User: The target is a bacterial PRC-barrel domain-containing protein.

Target sequence: MSITFGDNVRILSSPETDDKGLTGKLGQVYGETTPSVTAVEVIGEVRNDYAINVAIEGIGSELWFAPELLELVDHAEGTEIVIGSYRAVRKADGTWDESGTNTSKEWWQFWK

Starting minibinder sequence: MLKRYISQLRKLIREIFELIMNPPKDKDEFLKELKEYIKEFKKVLDKFEKLFNELLKEVEDPDNDKFVHMVRVFLKNNKFFFEKLVEYYNEAKQ

In silico complex, binder last:
């Protein structure tokens, strides 16, 4: 199962995560990148030129992790992204269900 | 619409990664394909940013909104990726 924007994850144990006091903490995925292109600092060994940005509770910055140091907890079902009139709800399968006034044409589509 | 752009940007990053890791033998063909991805990434990124900025006008206190922050970080990361991708392309061209 691919980890993606919005997912809840847990930080797995490794020498580096243990040393930094990160092991076992929960976070949410805010993005991804290719370190060979971006040169971002990554926690863990970058084996496939892929890193995941995680916002961790109690830590004021979003950190980049090697994917093998992250365990998918869930897709954050029921989480709503609300920005003004835009609303998207995370589904159990990791998809998003969009609604709101910015989708007014969808509102008309429910009318017969 | 916001989720569509997020999905498109993720797909593009993955396709760009695959191109870089498995390039065509002809350097000119590699650079041509990479340039096309750069153009498409910029196009989607601009559309995403435009939509997000319009939505921000509806938010009373955007600097203290968790979801605004979440999307701002996503946008920042993708803008940074774009900037570095252009540098990568220019370096590879020389």
């Amino acid at each position: 199962m691919s980890i993606t924007f919005g997912d809840n994850v847990r930080i797995l144990s490794s020498p580096e995560t243990d040393d930094k006091g990160l092991t076992g903490k929960l976070g949410q995925v805010y993005g991804e990148t290719t370190p060979s292109v971006t040169a971002v600092e990554v926690i863990g060994e970058v084996r496939n030129d892929y890193a995941i940005n995680v916002a961790i509770e109690g830590i004021g910055s979003e950190l980049w992790f090697a994917p093998e140091l992250l365990e998918l907890v869930d897709h954050a079902e029921g989480t709503e992204i609300v920005i003004g009139s835009y609303r998207a709800v995370r589904k159990a399968d990791g998809t998003w269900d969009e609604s709101g006034t910015n989708t007014s044409k969808e509102w008309w589509q429910f009318w017969k | 619409m916001l989720k569509r752009y997020i999905s498109q940007l993720r797909k593009l990053i993955r396709e760009i990664f695959e191109l870089i890791m498995n390039p065509p033998k002809d350097k000119d063909e590699f650079l041509k394909e990479l340039k096309e991805y750069i153009k498409e990434f910029k196009k989607v990124l601009d559309k995403f940013e435009k939509l997000f900025n319009e939505l921000l006008k509806e938010v009373e206190d955007p600097d203290n909104d968790k979801f605004v922050h979440m999307v701002r970080v996503f946008l920042k990361n993708n803008k940074f990726f774009f900037e570095k991708l252009v540098e990568y392309y220019n370096e590879a061209k020389q």

Advisor: All structures and binding effects discussed here are predicted, not measured.

User: Binder Glu58, in helix 2, touches target Gly84 and hydrogen-bonds to target Ser85. If Glu58Gln is the only difference from the starting design, is binding predicted to remain the same?

Advisor: Yes, about the same, so the starting design stays the baseline. Glutamine keeps those contacts, which suggests that they do not need a negative charge.

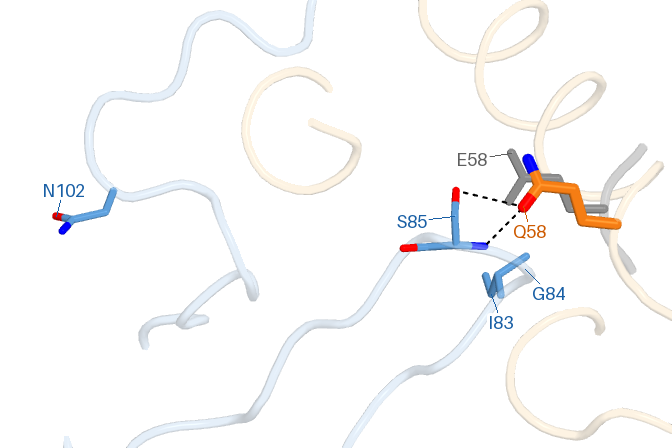
Glu58Gln beside target Gly84 and Ser85, with the old side chain gray, the new one orange and target residues blue. Each close-up shows one of several predicted models, with close polar atoms joined by dashes; a bond that most other predictions lack is treated as absent in the text.

User: Binder Met70, in helix 3, lies against target Phe5 and Tyr30. What is the verdict on Met70Trp: tighter, looser or the same?

Advisor: Looser, by prediction. The mutant cannot be placed reliably on the target, so its contacts are uncertain. A rigid indole may not fit where flexible methionine meets these aromatic rings.

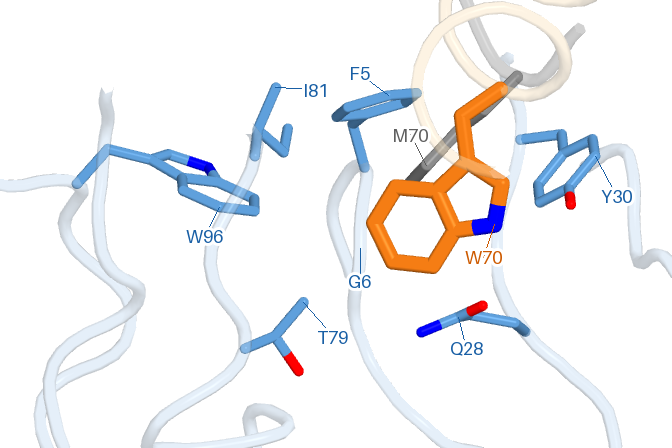
Met70Trp with target Phe5, Gln28 and Tyr30.

User: Binder Leu55, in helix 2, rests on target Tyr86. Does Leu55Tyr make this a weaker binder?

Advisor: Yes, it is predicted to be far weaker. No dependable bound arrangement emerges. Possibly the space beside target Tyr86 suits a compact nonpolar side chain and cannot take a longer ring with a hydroxyl.

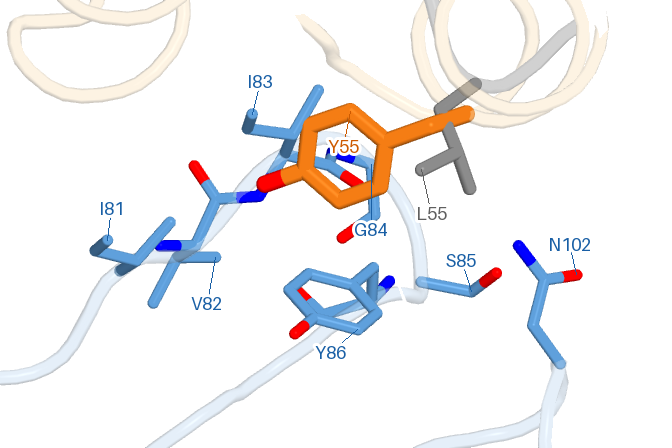
Leu55Tyr overlaid on the baseline pose, with target Ile83 and Tyr86.

User: Binder Lys66, in helix 3, only grazes target Gln28 and Tyr30. How does Lys66Gln affect affinity?

Advisor: It has no discernible effect on computed affinity. Glutamine makes no lasting target contact. Among nearby shifts, binder Lys76 gains a salt bridge to target Glu62, while binder His69 loses its hydrogen bond to that residue. Position 66 seems peripheral.

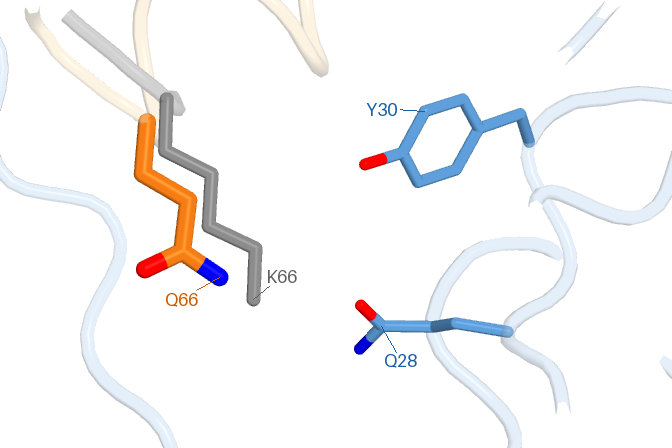
Lys66Gln near target Gln28 and Tyr30.

User: Binder Phe80, in helix 3, contacts target Thr38 and Val40. With Phe80Leu alone, does binding stay the same?

Advisor: Yes, it is expected to stay about the same. Leucine just brushes target Val40, and binder Lys3 loses a backbone hydrogen bond to target Tyr86. The ring's contacts apparently contribute little.

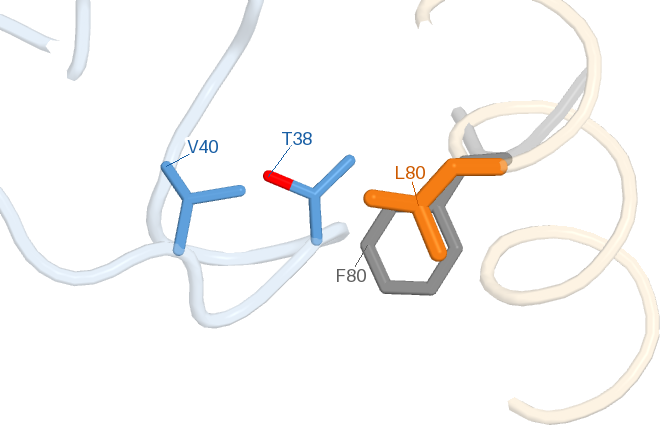
Phe80Leu beside target Thr38 and Val40.

User: Binder Asn77, in helix 3, hydrogen-bonds to target Asn53 and leans on target Trp64. Is binding with Asn77Met tighter, looser or the same?

Advisor: Looser in the predictions, with no trustworthy pose to read contacts from. Methionine is longer and lacks the amide, so a lost hydrogen bond or crowding could be responsible.

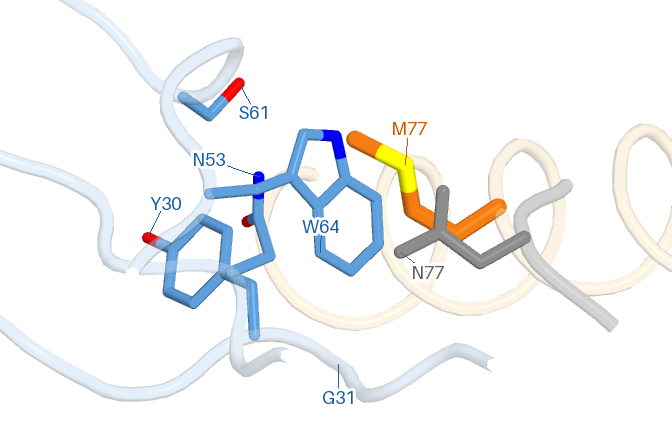
Asn77Met with target Asn53 and Trp64.

User: Binder Phe67, in helix 3, sits against target Glu80 and Ile81. Does Phe67Trp weaken binding?

Advisor: No, modelled binding is essentially unchanged. Tryptophan keeps those partners, reaches target Thr79 and Ile83, and hydrogen-bonds to the backbone of target Glu80. There seems to be room for a larger ring, but the added contacts bring no clear benefit, and phenylalanine stays.

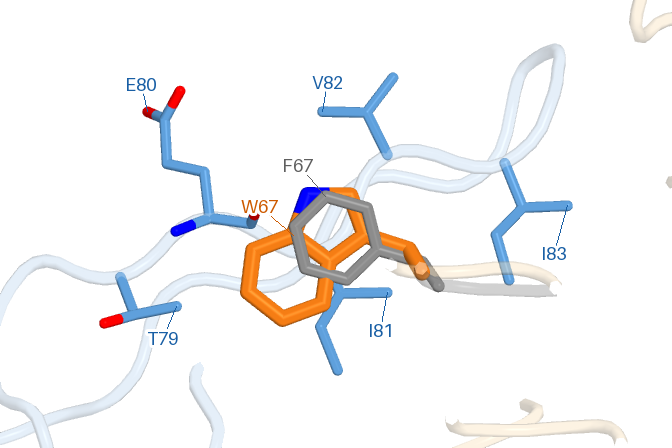
Phe67Trp with target Thr79, Glu80, Ile81 and Ile83.

User: Back at binder Phe80, which touches target Thr38 and Val40, evaluate the effect of Phe80His on affinity.

Advisor: No discernible change is predicted. Histidine retains only the contact with target Thr38. Since both leucine and a more polar ring are tolerated, this position probably depends little on hydrophobic burial.

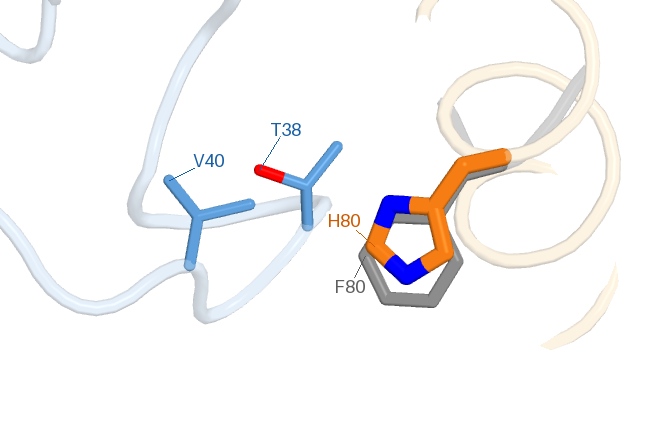
Phe80His beside target Thr38 and Val40.

User: Its neighbor, binder Phe81, presses against target Val37 and Thr38. If Phe81Val is the sole substitution, does binding remain the same?

Advisor: No, it is predicted to decrease. The mutant's placement is uncertain, but short, branched valine probably cannot reach the surface that the ring covers, and it is also less suited to a helix.

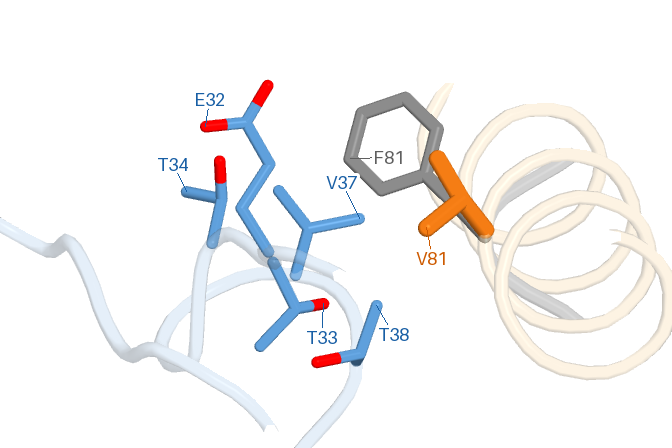
Phe81Val with target Thr34, Val37 and Thr38.

User: Binder Arg14, in helix 1, lies against target Tyr50. Give a verdict on Arg14Tyr: tighter, looser or the same?

Advisor: About the same, as computed. Tyrosine has no persistent partner on the target, suggesting that the arginine's contact matters little in this baseline.

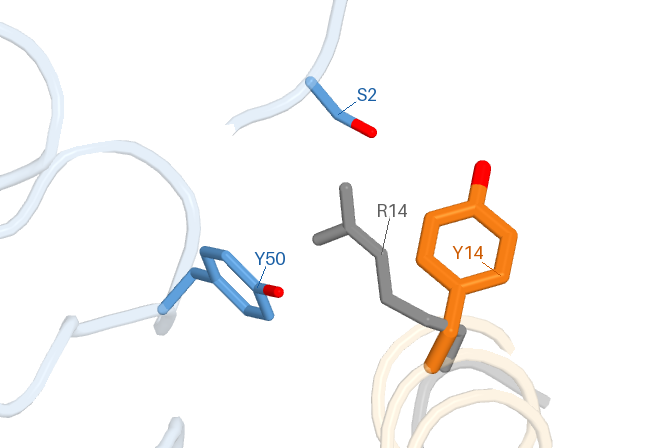
Arg14Tyr near target Ser2 and Tyr50.

User: Binder Met1, ahead of helix 1, makes a backbone hydrogen bond to target Glu98. Does Met1Thr make the binder weaker?

Advisor: No, predicted binding is about level. Threonine touches target Glu98 without that bond, and binder Val68 picks up a contact with target Ile83. The methionine side chain appears dispensable. The baseline is still the starting design.

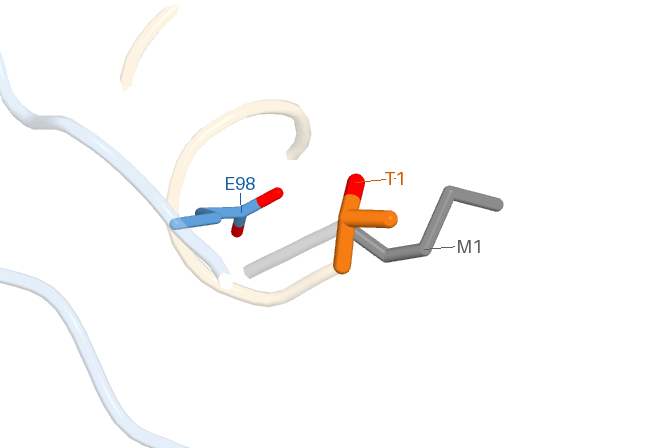
Met1Thr beside target Glu98.

User: Binder Arg10, in helix 1, touches target Thr4 and forms a salt bridge with target Glu32. What does Arg10Glu do to affinity?

Advisor: Predicted affinity increases, and this mutant becomes the baseline. Glutamate hydrogen-bonds to the backbone of target Phe5, although it sits near the like charge of target Glu32. Binder Ile13 now touches that target glutamate and binder Arg14 bonds to the backbone of target Ile3, while binder Lys3 loses its backbone bond to target Glu98. The new interactions may outweigh the lost salt bridge and the repulsion.

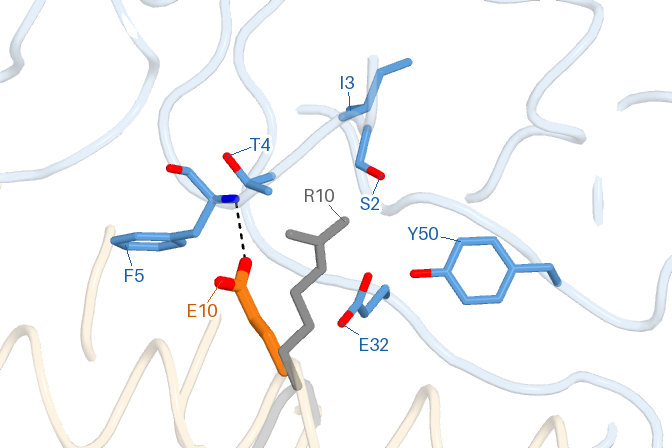
Arg10Glu with target Ile3, Thr4, Phe5 and Glu32.

User: Binder Phe17, also in helix 1, contacts target Thr34, Asn48 and Asp49. If Phe17Arg is the only difference from the new baseline, does binding remain the same?

Advisor: No, it is predicted to increase greatly, and Phe17Arg joins Arg10Glu in the baseline. On the target, arginine forms a salt bridge with Glu32, hydrogen-bonds to Thr34 and the backbones of Thr33 and Asp49, and lies along Asp49 and Tyr50. Binder Glu10 and Phe81 lose their packing against target Glu32 and Thr34, respectively. This polar, acidic patch likely prefers a positive hydrogen-bond donor to a nonpolar ring.

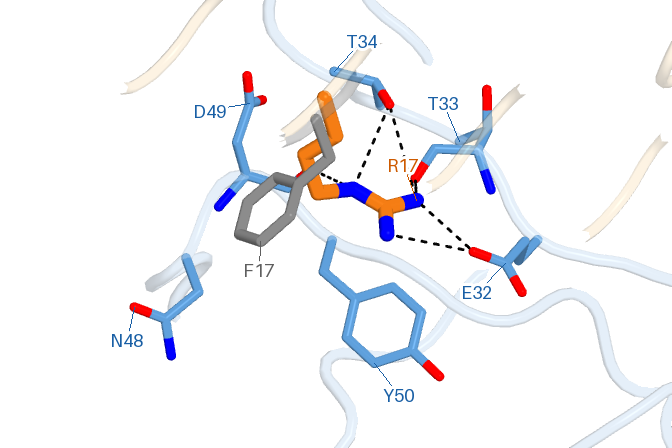
Phe17Arg with target Glu32, Thr33, Thr34, Asp49 and Tyr50.

User: In this baseline, binder Phe80 touches only target Thr38. Is Phe80Val tighter, looser or the same?

Advisor: Much the same, by prediction. Valine keeps no consistent contact with the target. Together with leucine and histidine, it suggests that position 80 carries little of the interface.

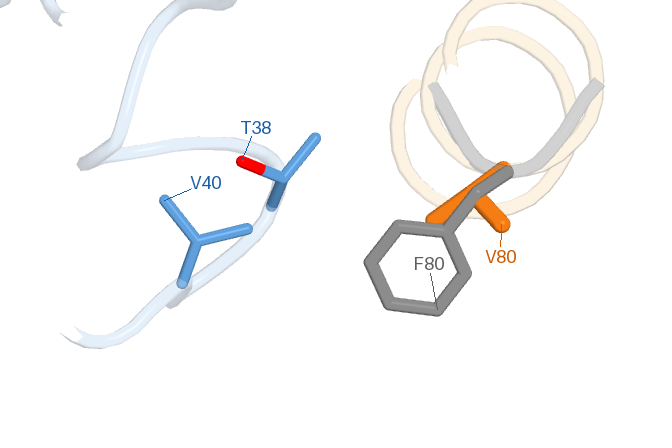
Phe80Val near target Thr38 and Val40.

User: Binder His69, in helix 3, hydrogen-bonds to target Glu62. Does His69Ile weaken the binder?

Advisor: No, computed binding hardly moves. Isoleucine's side chain cannot make that bond and finds no stable replacement contact. The bond may be worth little because water can satisfy the same groups.

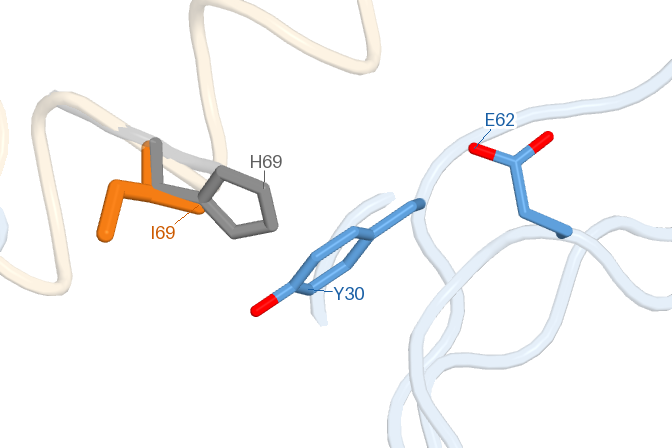
His69Ile near target Tyr30 and Glu62.

User: Binder Met1 still has its backbone hydrogen bond to target Glu98. Evaluate the effect of Met1Phe on affinity.

Advisor: Predicted affinity decreases, so methionine stays. Phenylalanine preserves the bond, whereas threonine gives it up without penalty in the starting design. The contacts do not explain this result.

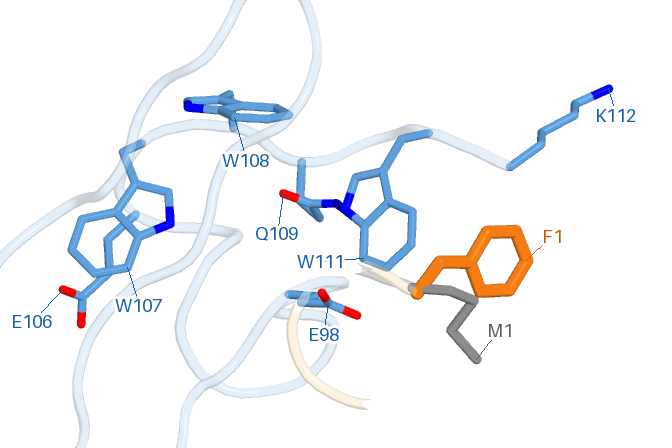
Met1Phe with target Glu98, Trp107, Trp108 and Trp111.

User: Binder Gln8, in helix 1, has no regular contact with the target. With Gln8Glu alone, does binding stay the same?

Advisor: Yes, it is expected to stay about the same. Glutamate does not engage the target either, so the added charge probably has little to act on.

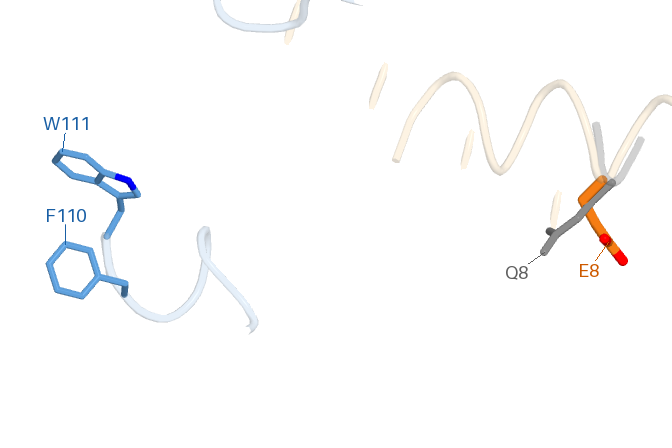
Gln8Glu with target Phe110 and Trp111.

User: Binder Lys3, early in helix 1, touches target Trp96 and Glu98, hydrogen-bonds to the backbone of that tryptophan, and makes a backbone bond to target Tyr86. What is the verdict on Lys3Met: tighter, looser or the same?

Advisor: Tighter in the predictions, and Lys3Met is added to the baseline. Methionine nestles among target Phe5, Ile81, Tyr86, Trp96 and Glu98. It gives up the bond to target Trp96 but makes backbone bonds to target Tyr86 and Glu98. Binder Arg4 also gains a backbone bond to target Glu98, and binder Phe67 reaches target Ile83. This largely hydrophobic pocket probably accommodates a flexible, uncharged chain more readily than lysine's charged tip.

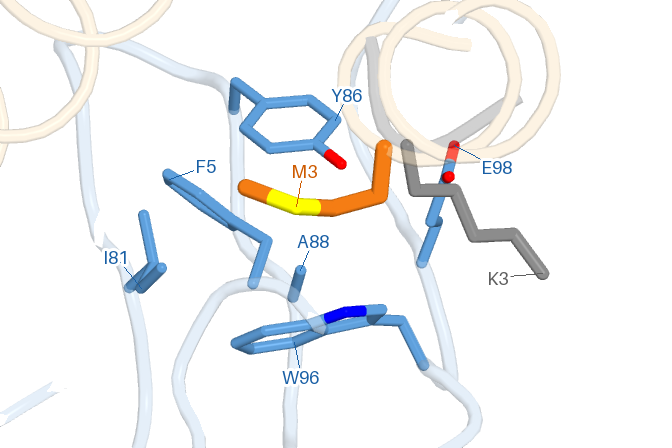
Lys3Met with target Phe5, Ile81, Tyr86, Trp96 and Glu98.

User: Binder Phe82, in helix 3, makes no sustained target contact. Does Phe82Tyr make binding weaker?

Advisor: No, modelled binding is about unchanged, and the baseline stands. Tyrosine likewise finds no partner on the target, so its hydroxyl presumably lies outside the interface.

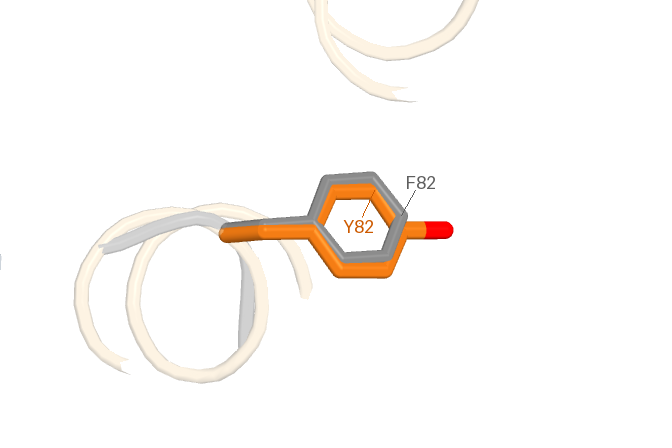
Phe82Tyr, with no target residue close enough to be drawn.

User: Which design comes out best overall?

Advisor: Lys3Met + Arg10Glu + Phe17Arg, which is predicted to bind far better than the starting design and has a confidently modelled interface.

Final sequence: MLMRYISQLEKLIREIRELIMNPPKDKDEFLKELKEYIKEFKKVLDKFEKLFNELLKEVEDPDNDKFVHMVRVFLKNNKFFFEKLVEYYNEAKQ

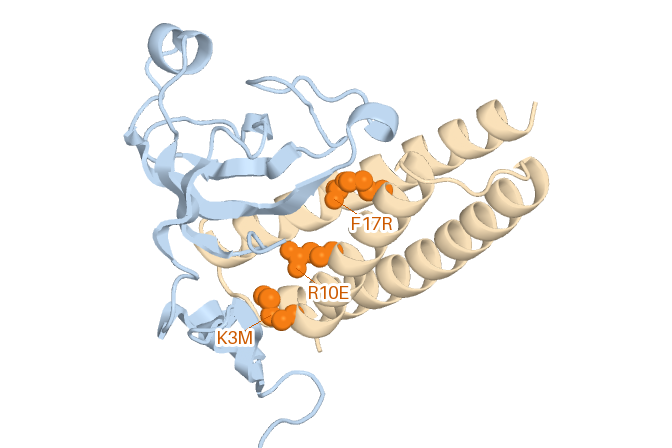
The whole final complex, with the target pale blue, the binder pale orange and the side chains of Lys3Met + Arg10Glu + Phe17Arg as orange spheres.

User: What does this target want from a binder?

Advisor: In binder helix 1, the predictions favor a flexible hydrophobic residue, methionine, at position 3 for the pocket around target Phe5, Tyr86 and Trp96. At position 17 they favor arginine, which pairs with target Glu32 and donates hydrogen bonds around it. Glutamate is preferred to arginine at position 10, where it bonds to the target backbone despite a nearby negative charge, so charge pairing alone is an incomplete guide.

In the other helices, they favor keeping binder Leu55 against target Tyr86, binder Met70 against target Phe5 and Tyr30, the small amide of binder Asn77 beside target Asn53, and the ring of binder Phe81 over target Val37 and Thr38. Each of these preferences rests on a single substitution with an uncertain pose.

They disfavor bulky aromatics at binder positions 1, 70 and especially 55, methionine at 77, and shrinking 81 to valine. Binder positions 8, 58, 66, 67, 69, 80 and 82 tolerate the substitutions tried, without predicted gain. Position 14 does too in the starting design, but binder Arg14 bonds to target Ile3 and Glu32 in the final complex, so that tolerance may not carry over.